User: The target is the flagellar assembly factor FliW from Bacillales.

Target sequence: MNLQTKFHGEVEINEERVIHFNTGIPGFIDEKKFCILPIEETPLFVLQSVKSAETAFILTEPFSFFTDYEFDLPEEVTETLSISSDKDVAVFAILTVQEPFEKTTANLQAPVVINQKEKQGKQVILNGTSYTTKHPLITKEGK

Starting nanobody, numbered sequentially along the chain: QVQLQESGGGLVQAGGSLRLSCAASGNISSDPYMGWYRQAPGKEREFVAAIVLGVATFYADSVKGRFTISRDNAKNTVYLQMNSLKPEDTAVYYCASGNGKYWGQGTQVTVSS

Predicted starting complex, target first:
Amino acid sequence: MNLQTKFHGEVEINEERVIHFNTGIPGFIDEKKFCILPIEETPLFVLQSVKSAETAFILTEPFSFFTDYEFDLPEEVTETLSISSDKDVAVFAILTVQEPFEKTTANLQAPVVINQKEKQGKQVILNGTSYTTKHPLITKEGK
Amino acid sequence: QVQLQESGGGLVQAGGSLRLSCAASGNISSDPYMGWYRQAPGKEREFVAAIVLGVATFYADSVKGRFTISRDNAKNTVYLQMNSLKPEDTAVYYCASGNGKYWGQGTQVTVSS
Repeated sequence: MNLQTKFHGEVEINEERVIHFNTGIPGFIDEKKFCILPIEETPLFVLQSVKSAETAFILTEPFSFFTDYEFDLPEEVTETLSISSDKDVAVFAILTVQEPFEKTTANLQAPVVINQKEKQGKQVILNGTSYTTKHPLITKEGK
Repeated sequence: QVQLQESGGGLVQAGGSLRLSCAASGNISSDPYMGWYRQAPGKEREFVAAIVLGVATFYADSVKGRFTISRDNAKNTVYLQMNSLKPEDTAVYYCASGNGKYWGQGTQVTVSS
């Protein structure tokens, strides 16, 4: 299928790459279908709406930047996403990109969780943790 | 369609500087990725630098601290400022956009000892 994107122009994708967000994303509840497009030579990805070219989120894999990041998925999320094995689960954090890029923050409180096998995703709000929506992505101590 | 045109290559002494330019034409106003690659004779093309989302810069380890990528959005032009040039920087330098979909013709950079 041909997809109009915010950052990659027009791209051709296989329909099997479409990820279903059956409840949308908070603030975008009518956006039910997304795909993930890598930005080459970087640790960044774009969660691109299939419906709306202007609806896109910048993602990273948070474990590469926050080595202590961990959480338990609520049982209702595991059921909603039909997760049967943690090998099928991909986790992303939405970034708020800043200028300069060193000020960019990651939303660790609400990761985007994807079942890669069943092609289902959800932005999951983590309660009862100390994670926030604005964790600095790059620290000077991280070298 | 996007067309990319590099300029600014040439011959320079080791330790010298050059500034490469890549002028883009076509529908790229929202393209998040502009980058530079290089290919020396008999070698594979390798990543040099990229500017993404208009603000995020990424560099190959071999050029960090010596090369600076920047973008002029008004001119749809990306620059590569190359300082402290070394003979191993000798290569054809290619501009790329569209996340590797569009490529320029290349510009030769030759660094003499």

Expert: The structures and binding effects described here, however believable, are computed and not measured.

User: What happens with two binder swaps together, Pro32 to Met in CDR1 and Gly100 to Arg in CDR3?

Expert: The modelled interface improves greatly, and this mutant becomes the incumbent. Gly100 has no stable contact, whereas Arg100 lies against target Glu40 and forms salt bridges with Glu40 and Glu41. Pro32 rests on target Phe7, while Met32 only grazes Phe7 and Gly9. Binder Asp31 also gains contact with target Phe7, and binder Tyr37 hydrogen-bonds to target Glu41. A positive charge beside an acidic loop is an appealing explanation, but neither swap can take the credit alone.

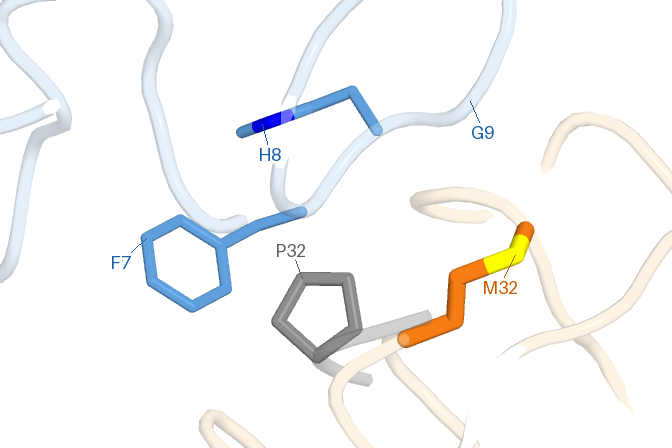
Pro32 to Met, with the old side chain gray, the new one orange, and target Phe7, His8 and Gly9 blue. In every panel, a dashed line is a polar contact in that particular model; a bond that most other predictions lack is treated as absent in the text.

User: What about Val55 to Phe in CDR2?

Expert: It outperforms the incumbent in silico and is carried forward. Valine reaches only target Glu99, but the phenyl ring spreads across Val97, Gln98, Glu99 and Phe101. Nearby, binder Leu53 trades target Ile39 for Val97. A broad, flat side chain probably covers this patch more fully than a short, branched one.

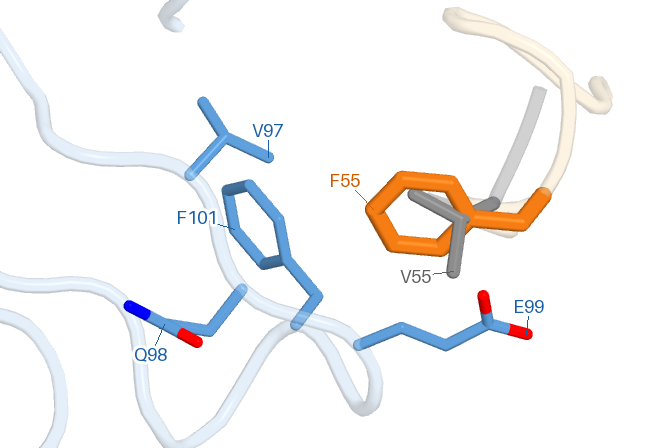
Val55 to Phe beside target Val97, Gln98, Glu99 and Phe101.

User: And Phe58 to Tyr, also in CDR2?

Expert: The modelled interface deteriorates sharply, so Phe58 stays. Its ring nestles among target Thr42, Pro43, Leu44 and Phe101, and with tyrosine the binder cannot be placed reliably. The added hydroxyl may be crowded or lack a hydrogen-bond partner in this largely nonpolar site, though there are no trustworthy new contacts to confirm that.

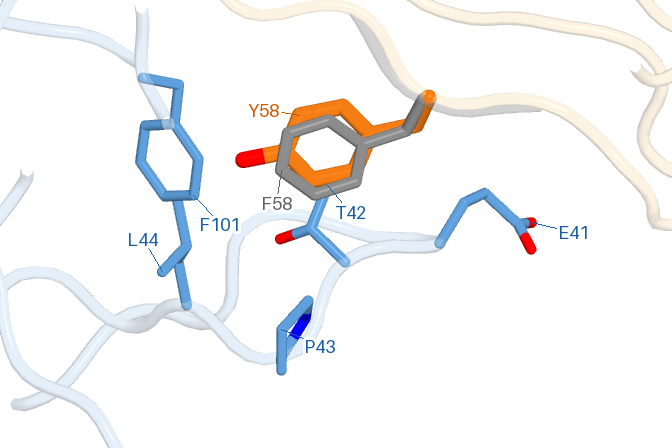
Phe58 to Tyr, overlaid on the earlier design's pose, with target Glu41, Thr42, Pro43, Leu44 and Phe101.

User: How does Val52 to Glu in CDR2 fare?

Expert: This mutant underperforms badly in silico and is dropped. In the incumbent, Val52 sits against target Ile39 and Thr42; with glutamate, no dependable binding arrangement emerges. Burying a charge against isoleucine is likely to be costly, and the target's Glu40 and Glu41 could add repulsion.

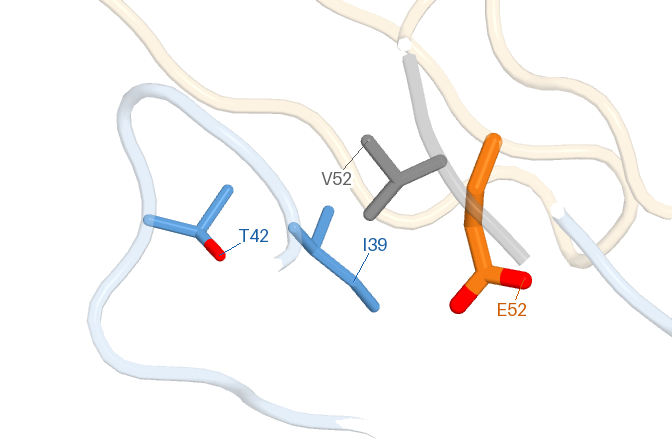
Val52 to Glu, laid onto the earlier design's pose, beside target Ile39 and Thr42.

User: What does the shorter acid do, Val52 to Asp?

Expert: Again the modelled interface deteriorates severely, and valine remains. Its fit against target Ile39 and Thr42 gives way to an uncertain placement of the binder. Since both acids fare alike, the trouble is probably charge at a nonpolar contact more than side-chain length.

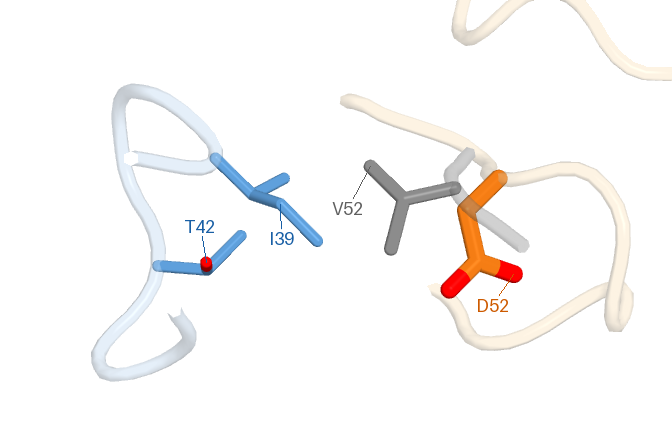
Val52 to Asp, superimposed on the earlier design's pose, with target Ile39 and Thr42.

User: What comes of Lys101 to Pro in the binder's CDR3?

Expert: It underperforms the incumbent in silico and is not kept. Lys101 hydrogen-bonds to the backbone of target Glu10, while proline makes no lasting contact. Binder Asn99 also loses its hydrogen bonds to the backbone of target Pro38 and Glu40. Proline has no hydrogen-bond donor and restricts the main chain, so it may both remove a bond and distort the neighbouring loop.

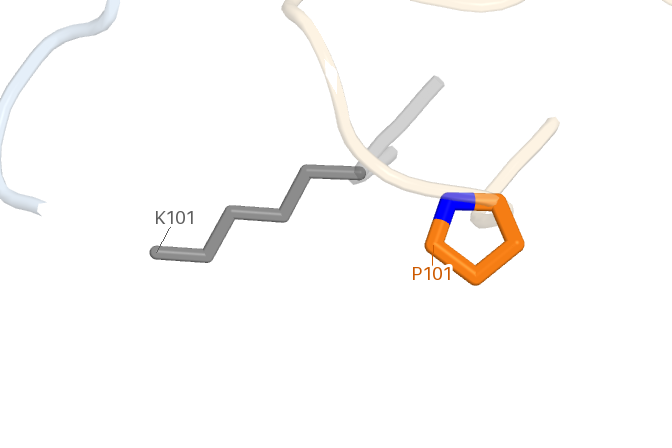
Lys101 to Pro, with the old binder laid onto the new pose and no target residue near enough to draw.

User: Suppose Phe55 to Asp and Phe58 to Met are combined in CDR2?

Expert: The modelled interface deteriorates greatly, leaving the incumbent in place. Phe55 normally covers target Val97 through Glu99, Phe58 covers Thr42 through Leu44, and both meet target Phe101. Without the two rings, the prediction settles on no reliable complex. Lost packing and an acid near target Glu99 could both matter, but this mutant cannot separate the swaps.

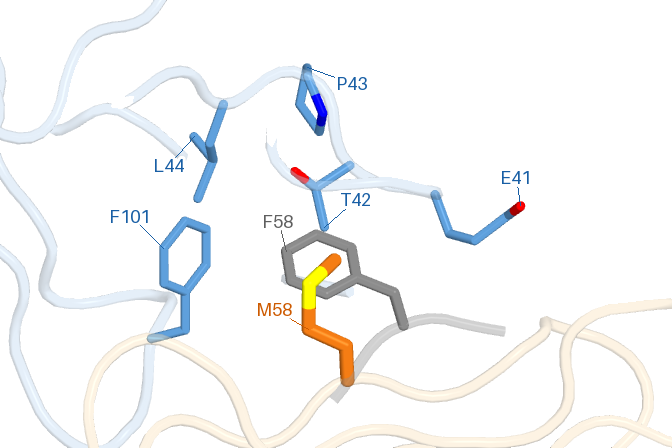
Phe58 to Met with target Glu41, Thr42, Pro43, Leu44 and Phe101.

User: How about Arg100 to Gln in CDR3?

Expert: The modelled interface holds about level, and the incumbent keeps arginine. The packing against target Glu40 and the salt bridges to Glu40 and Glu41 are replaced by a hydrogen bond from glutamine to Glu41. A positive charge therefore seems dispensable here, as a neutral donor serves this acidic loop about equally well.

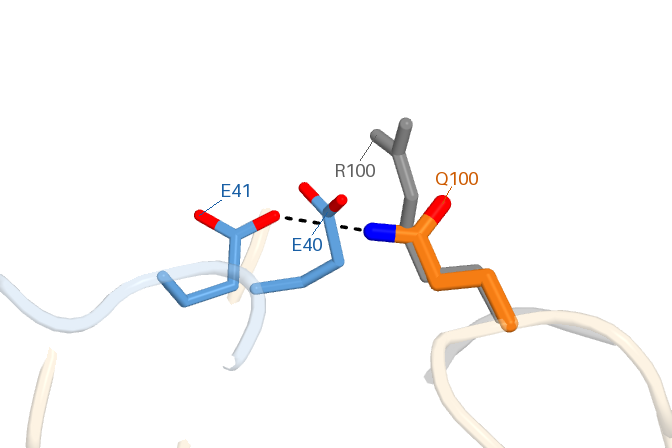
Arg100 to Gln next to target Glu40 and Glu41.

User: What is the effect of Phe55 to Leu?

Expert: In silico, leucine underperforms, so phenylalanine is retained. The ring spans target Val97, Gln98, Glu99 and Phe101, whereas leucine holds only Val97. Binder Leu53 regains target Ile39, apparently without making up the difference. Hydrophobicity alone seems insufficient at position 55, where breadth also counts.

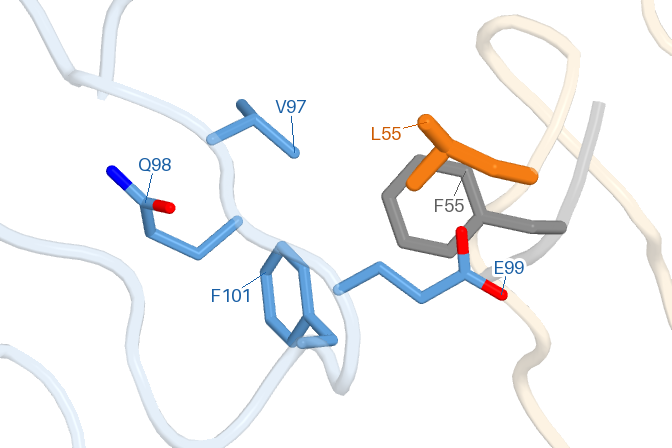
Phe55 to Leu alongside target Val97, Gln98, Glu99 and Phe101.

User: And the same swap further along CDR2, Phe58 to Leu?

Expert: That mutant underperforms by a wide margin in silico and is set aside. Phe58's contacts with target Thr42, Pro43, Leu44 and Phe101 have no clear counterpart, because the new complex is too uncertain to read. Leucine is nonpolar, but presumably too small or the wrong shape to replace a flat ring.

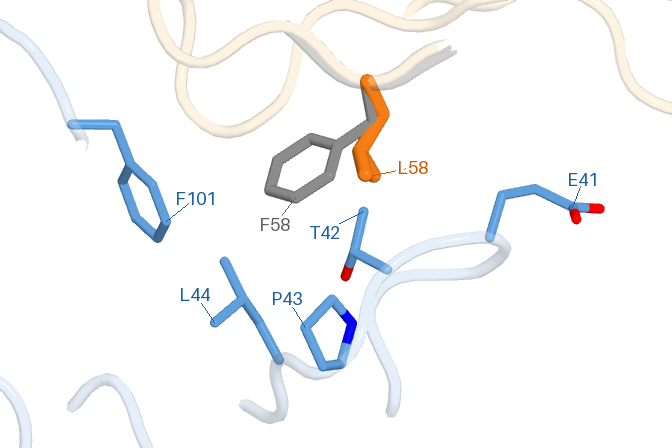
Phe58 to Leu, placed on the earlier design's pose, with target Glu41, Thr42, Pro43, Leu44 and Phe101.

User: What if Val52 to Gly is paired with Phe55 to Met?

Expert: The modelled interface deteriorates steeply, and neither swap is kept. Glycine gives up valine's hold on target Ile39 and Thr42, and methionine merely brushes target Glu99 in the patch that Phe55 covers. Binder Tyr37, Leu53 and Ala56 lose their respective interactions with target Glu41, Val97 and Phe101.

In CDR1, Tyr33 gains a backbone-to-backbone hydrogen bond with target Phe7, and Asp31 meets target Lys6 but also approaches the like charge of target Glu54. This suggests that the binder shifts as CDR2 loses its packing, though each swap's share is unknown.

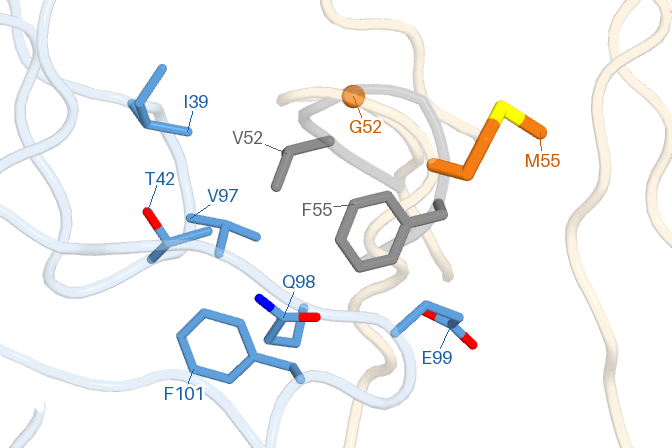
Val52 to Gly and Phe55 to Met with target Ile39, Thr42, Val97, Gln98, Glu99 and Phe101.

User: How does Arg100 to Phe compare?

Expert: It underperforms in silico, so arginine stays. The ring still leans on target Glu40 but cannot form arginine's salt bridges. Binder Asn99 and Lys101 lose their hydrogen bonds to the backbone of target Glu40 and Glu10, respectively, and binder Phe55 parts from target Phe101. Given that glutamine is tolerated, this position appears to need a polar partner for the glutamates more than bulk.

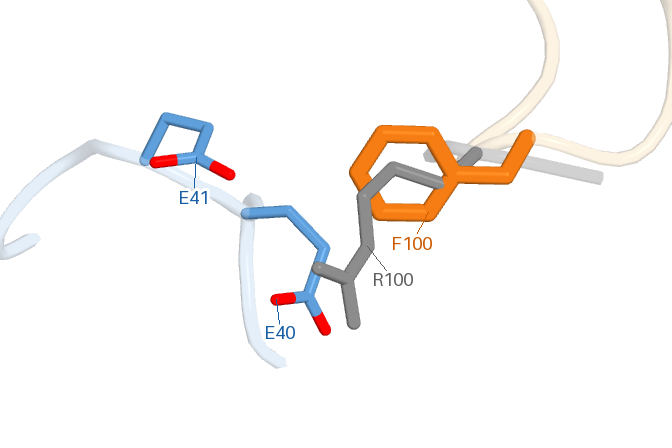
Arg100 to Phe beside target Glu40 and Glu41.

User: What does Phe58 to Met do by itself?

Expert: The modelled interface deteriorates drastically, and the incumbent stands. With the ring gone from its site among target Thr42, Pro43, Leu44 and Phe101, the binder finds no convincing position. A flexible chain probably cannot reproduce the rigid aromatic surface. This swap alone could account for the earlier result with Phe55 to Asp, so that aspartate's own effect remains unknown.

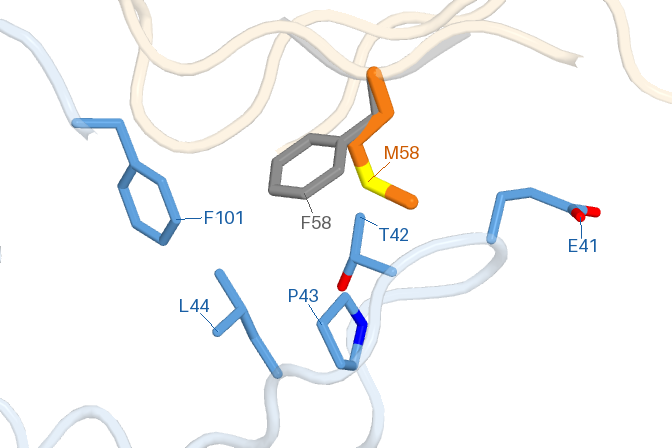
Phe58 to Met, overlaid on the earlier design's pose, with target Glu41, Thr42, Pro43, Leu44 and Phe101.

User: And Phe58 to Trp?

Expert: It roughly ties with the incumbent in silico, and Phe58 is retained. Tryptophan touches the same target residues, Thr42, Pro43, Leu44 and Phe101, while binder Met32 settles against target Gly9. The site evidently accepts a larger aromatic group, which suggests that tyrosine's problem is the position or polarity of its hydroxyl more than overall size.

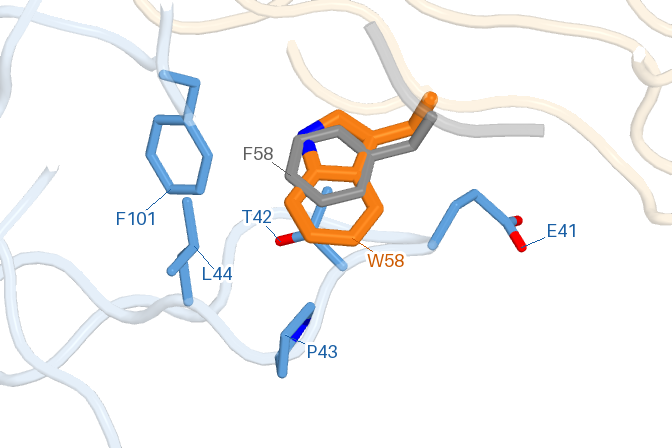
Phe58 to Trp amid target Glu41, Thr42, Pro43, Leu44 and Phe101.

User: What happens with Gly98 to Asn in the binder's CDR3?

Expert: The modelled interface improves, making this mutant the new incumbent. Glycine has no persistent contact, and asparagine only skims target His8 and Gly9. However, binder Met32 now packs against target Phe7 and Gly9. Asparagine may steady CDR3 or help seat CDR1, since its own light contacts hardly explain the gain.

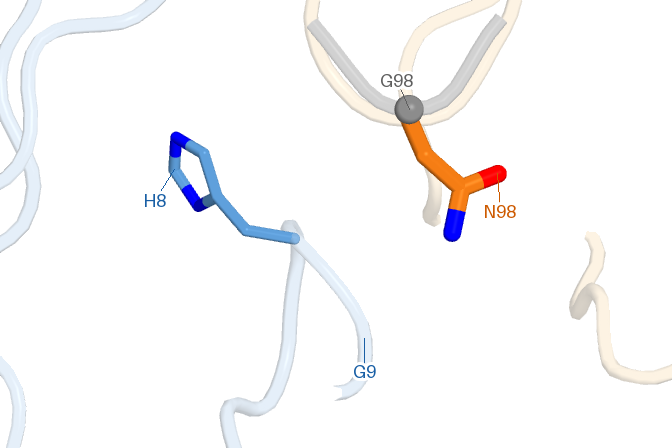
Gly98 to Asn near target His8 and Gly9.

User: How about Phe55 to Tyr together with Arg100 to Gln?

Expert: The pair underperforms the incumbent in silico and is not adopted. Tyr55 rests on target Val97 and Glu99 and hydrogen-bonds to the Val97 backbone, but lacks phenylalanine's contacts with Gln98 and Phe101. Gln100 again replaces the salt bridges with a hydrogen bond to target Glu41. Binder Met32 loses target Phe7, and binder Ala56 loses target Phe101. Glutamine's earlier neutrality casts suspicion on tyrosine, but that comparison lacks binder Asn98, so the blame is tentative.

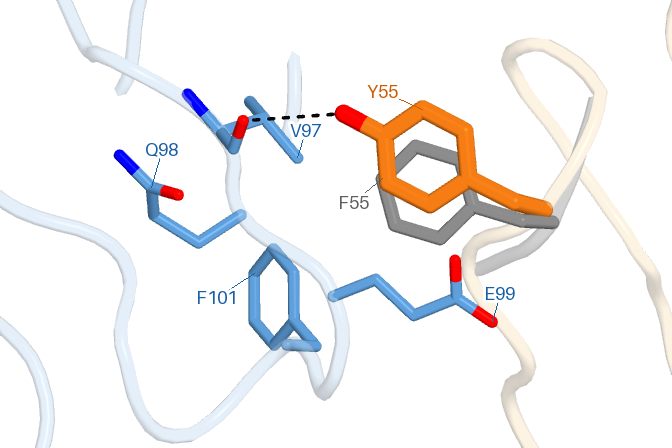
Phe55 to Tyr with target Val97, Gln98, Glu99 and Phe101.

User: Which design comes out best overall?

Expert: The incumbent carrying Pro32 to Met, Val55 to Phe, Gly98 to Asn and Gly100 to Arg. It far outperforms the starting nanobody in silico, and its interface is predicted with confidence.

Final sequence: QVQLQESGGGLVQAGGSLRLSCAASGNISSDMYMGWYRQAPGKEREFVAAIVLGFATFYADSVKGRFTISRDNAKNTVYLQMNSLKPEDTAVYYCASNNRKYWGQGTQVTVSS

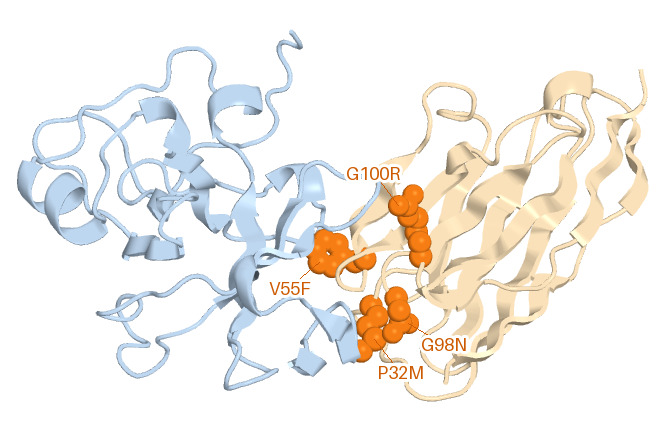
The whole final complex, with the target pale blue, the binder pale orange and the side chains that differ from the start as orange spheres.

User: What does FliW want from a binder?

Expert: The predictions favor a nonpolar CDR2 beside a polar CDR3. In CDR2, they prefer Phe or Trp at position 58 against target Thr42 through Leu44 and Phe101, Phe at 55 across target Val97 through Glu99 and Phe101, and Val at 52 against target Ile39 and Thr42.

In CDR3, they favor a hydrogen-bond donor, Arg or Gln, at 100 facing the target's Glu40 and Glu41 loop, with binder Asn99 and Lys101 bonding to the target backbone. Asn at binder position 98 helps, possibly by settling binder Met32 onto target Phe7 and Gly9.

They disfavor acids at 52, Leu at 55, Phe at 100 and Pro at 101. At 58, even the seemingly conservative Tyr, Leu and Met carry a large predicted cost.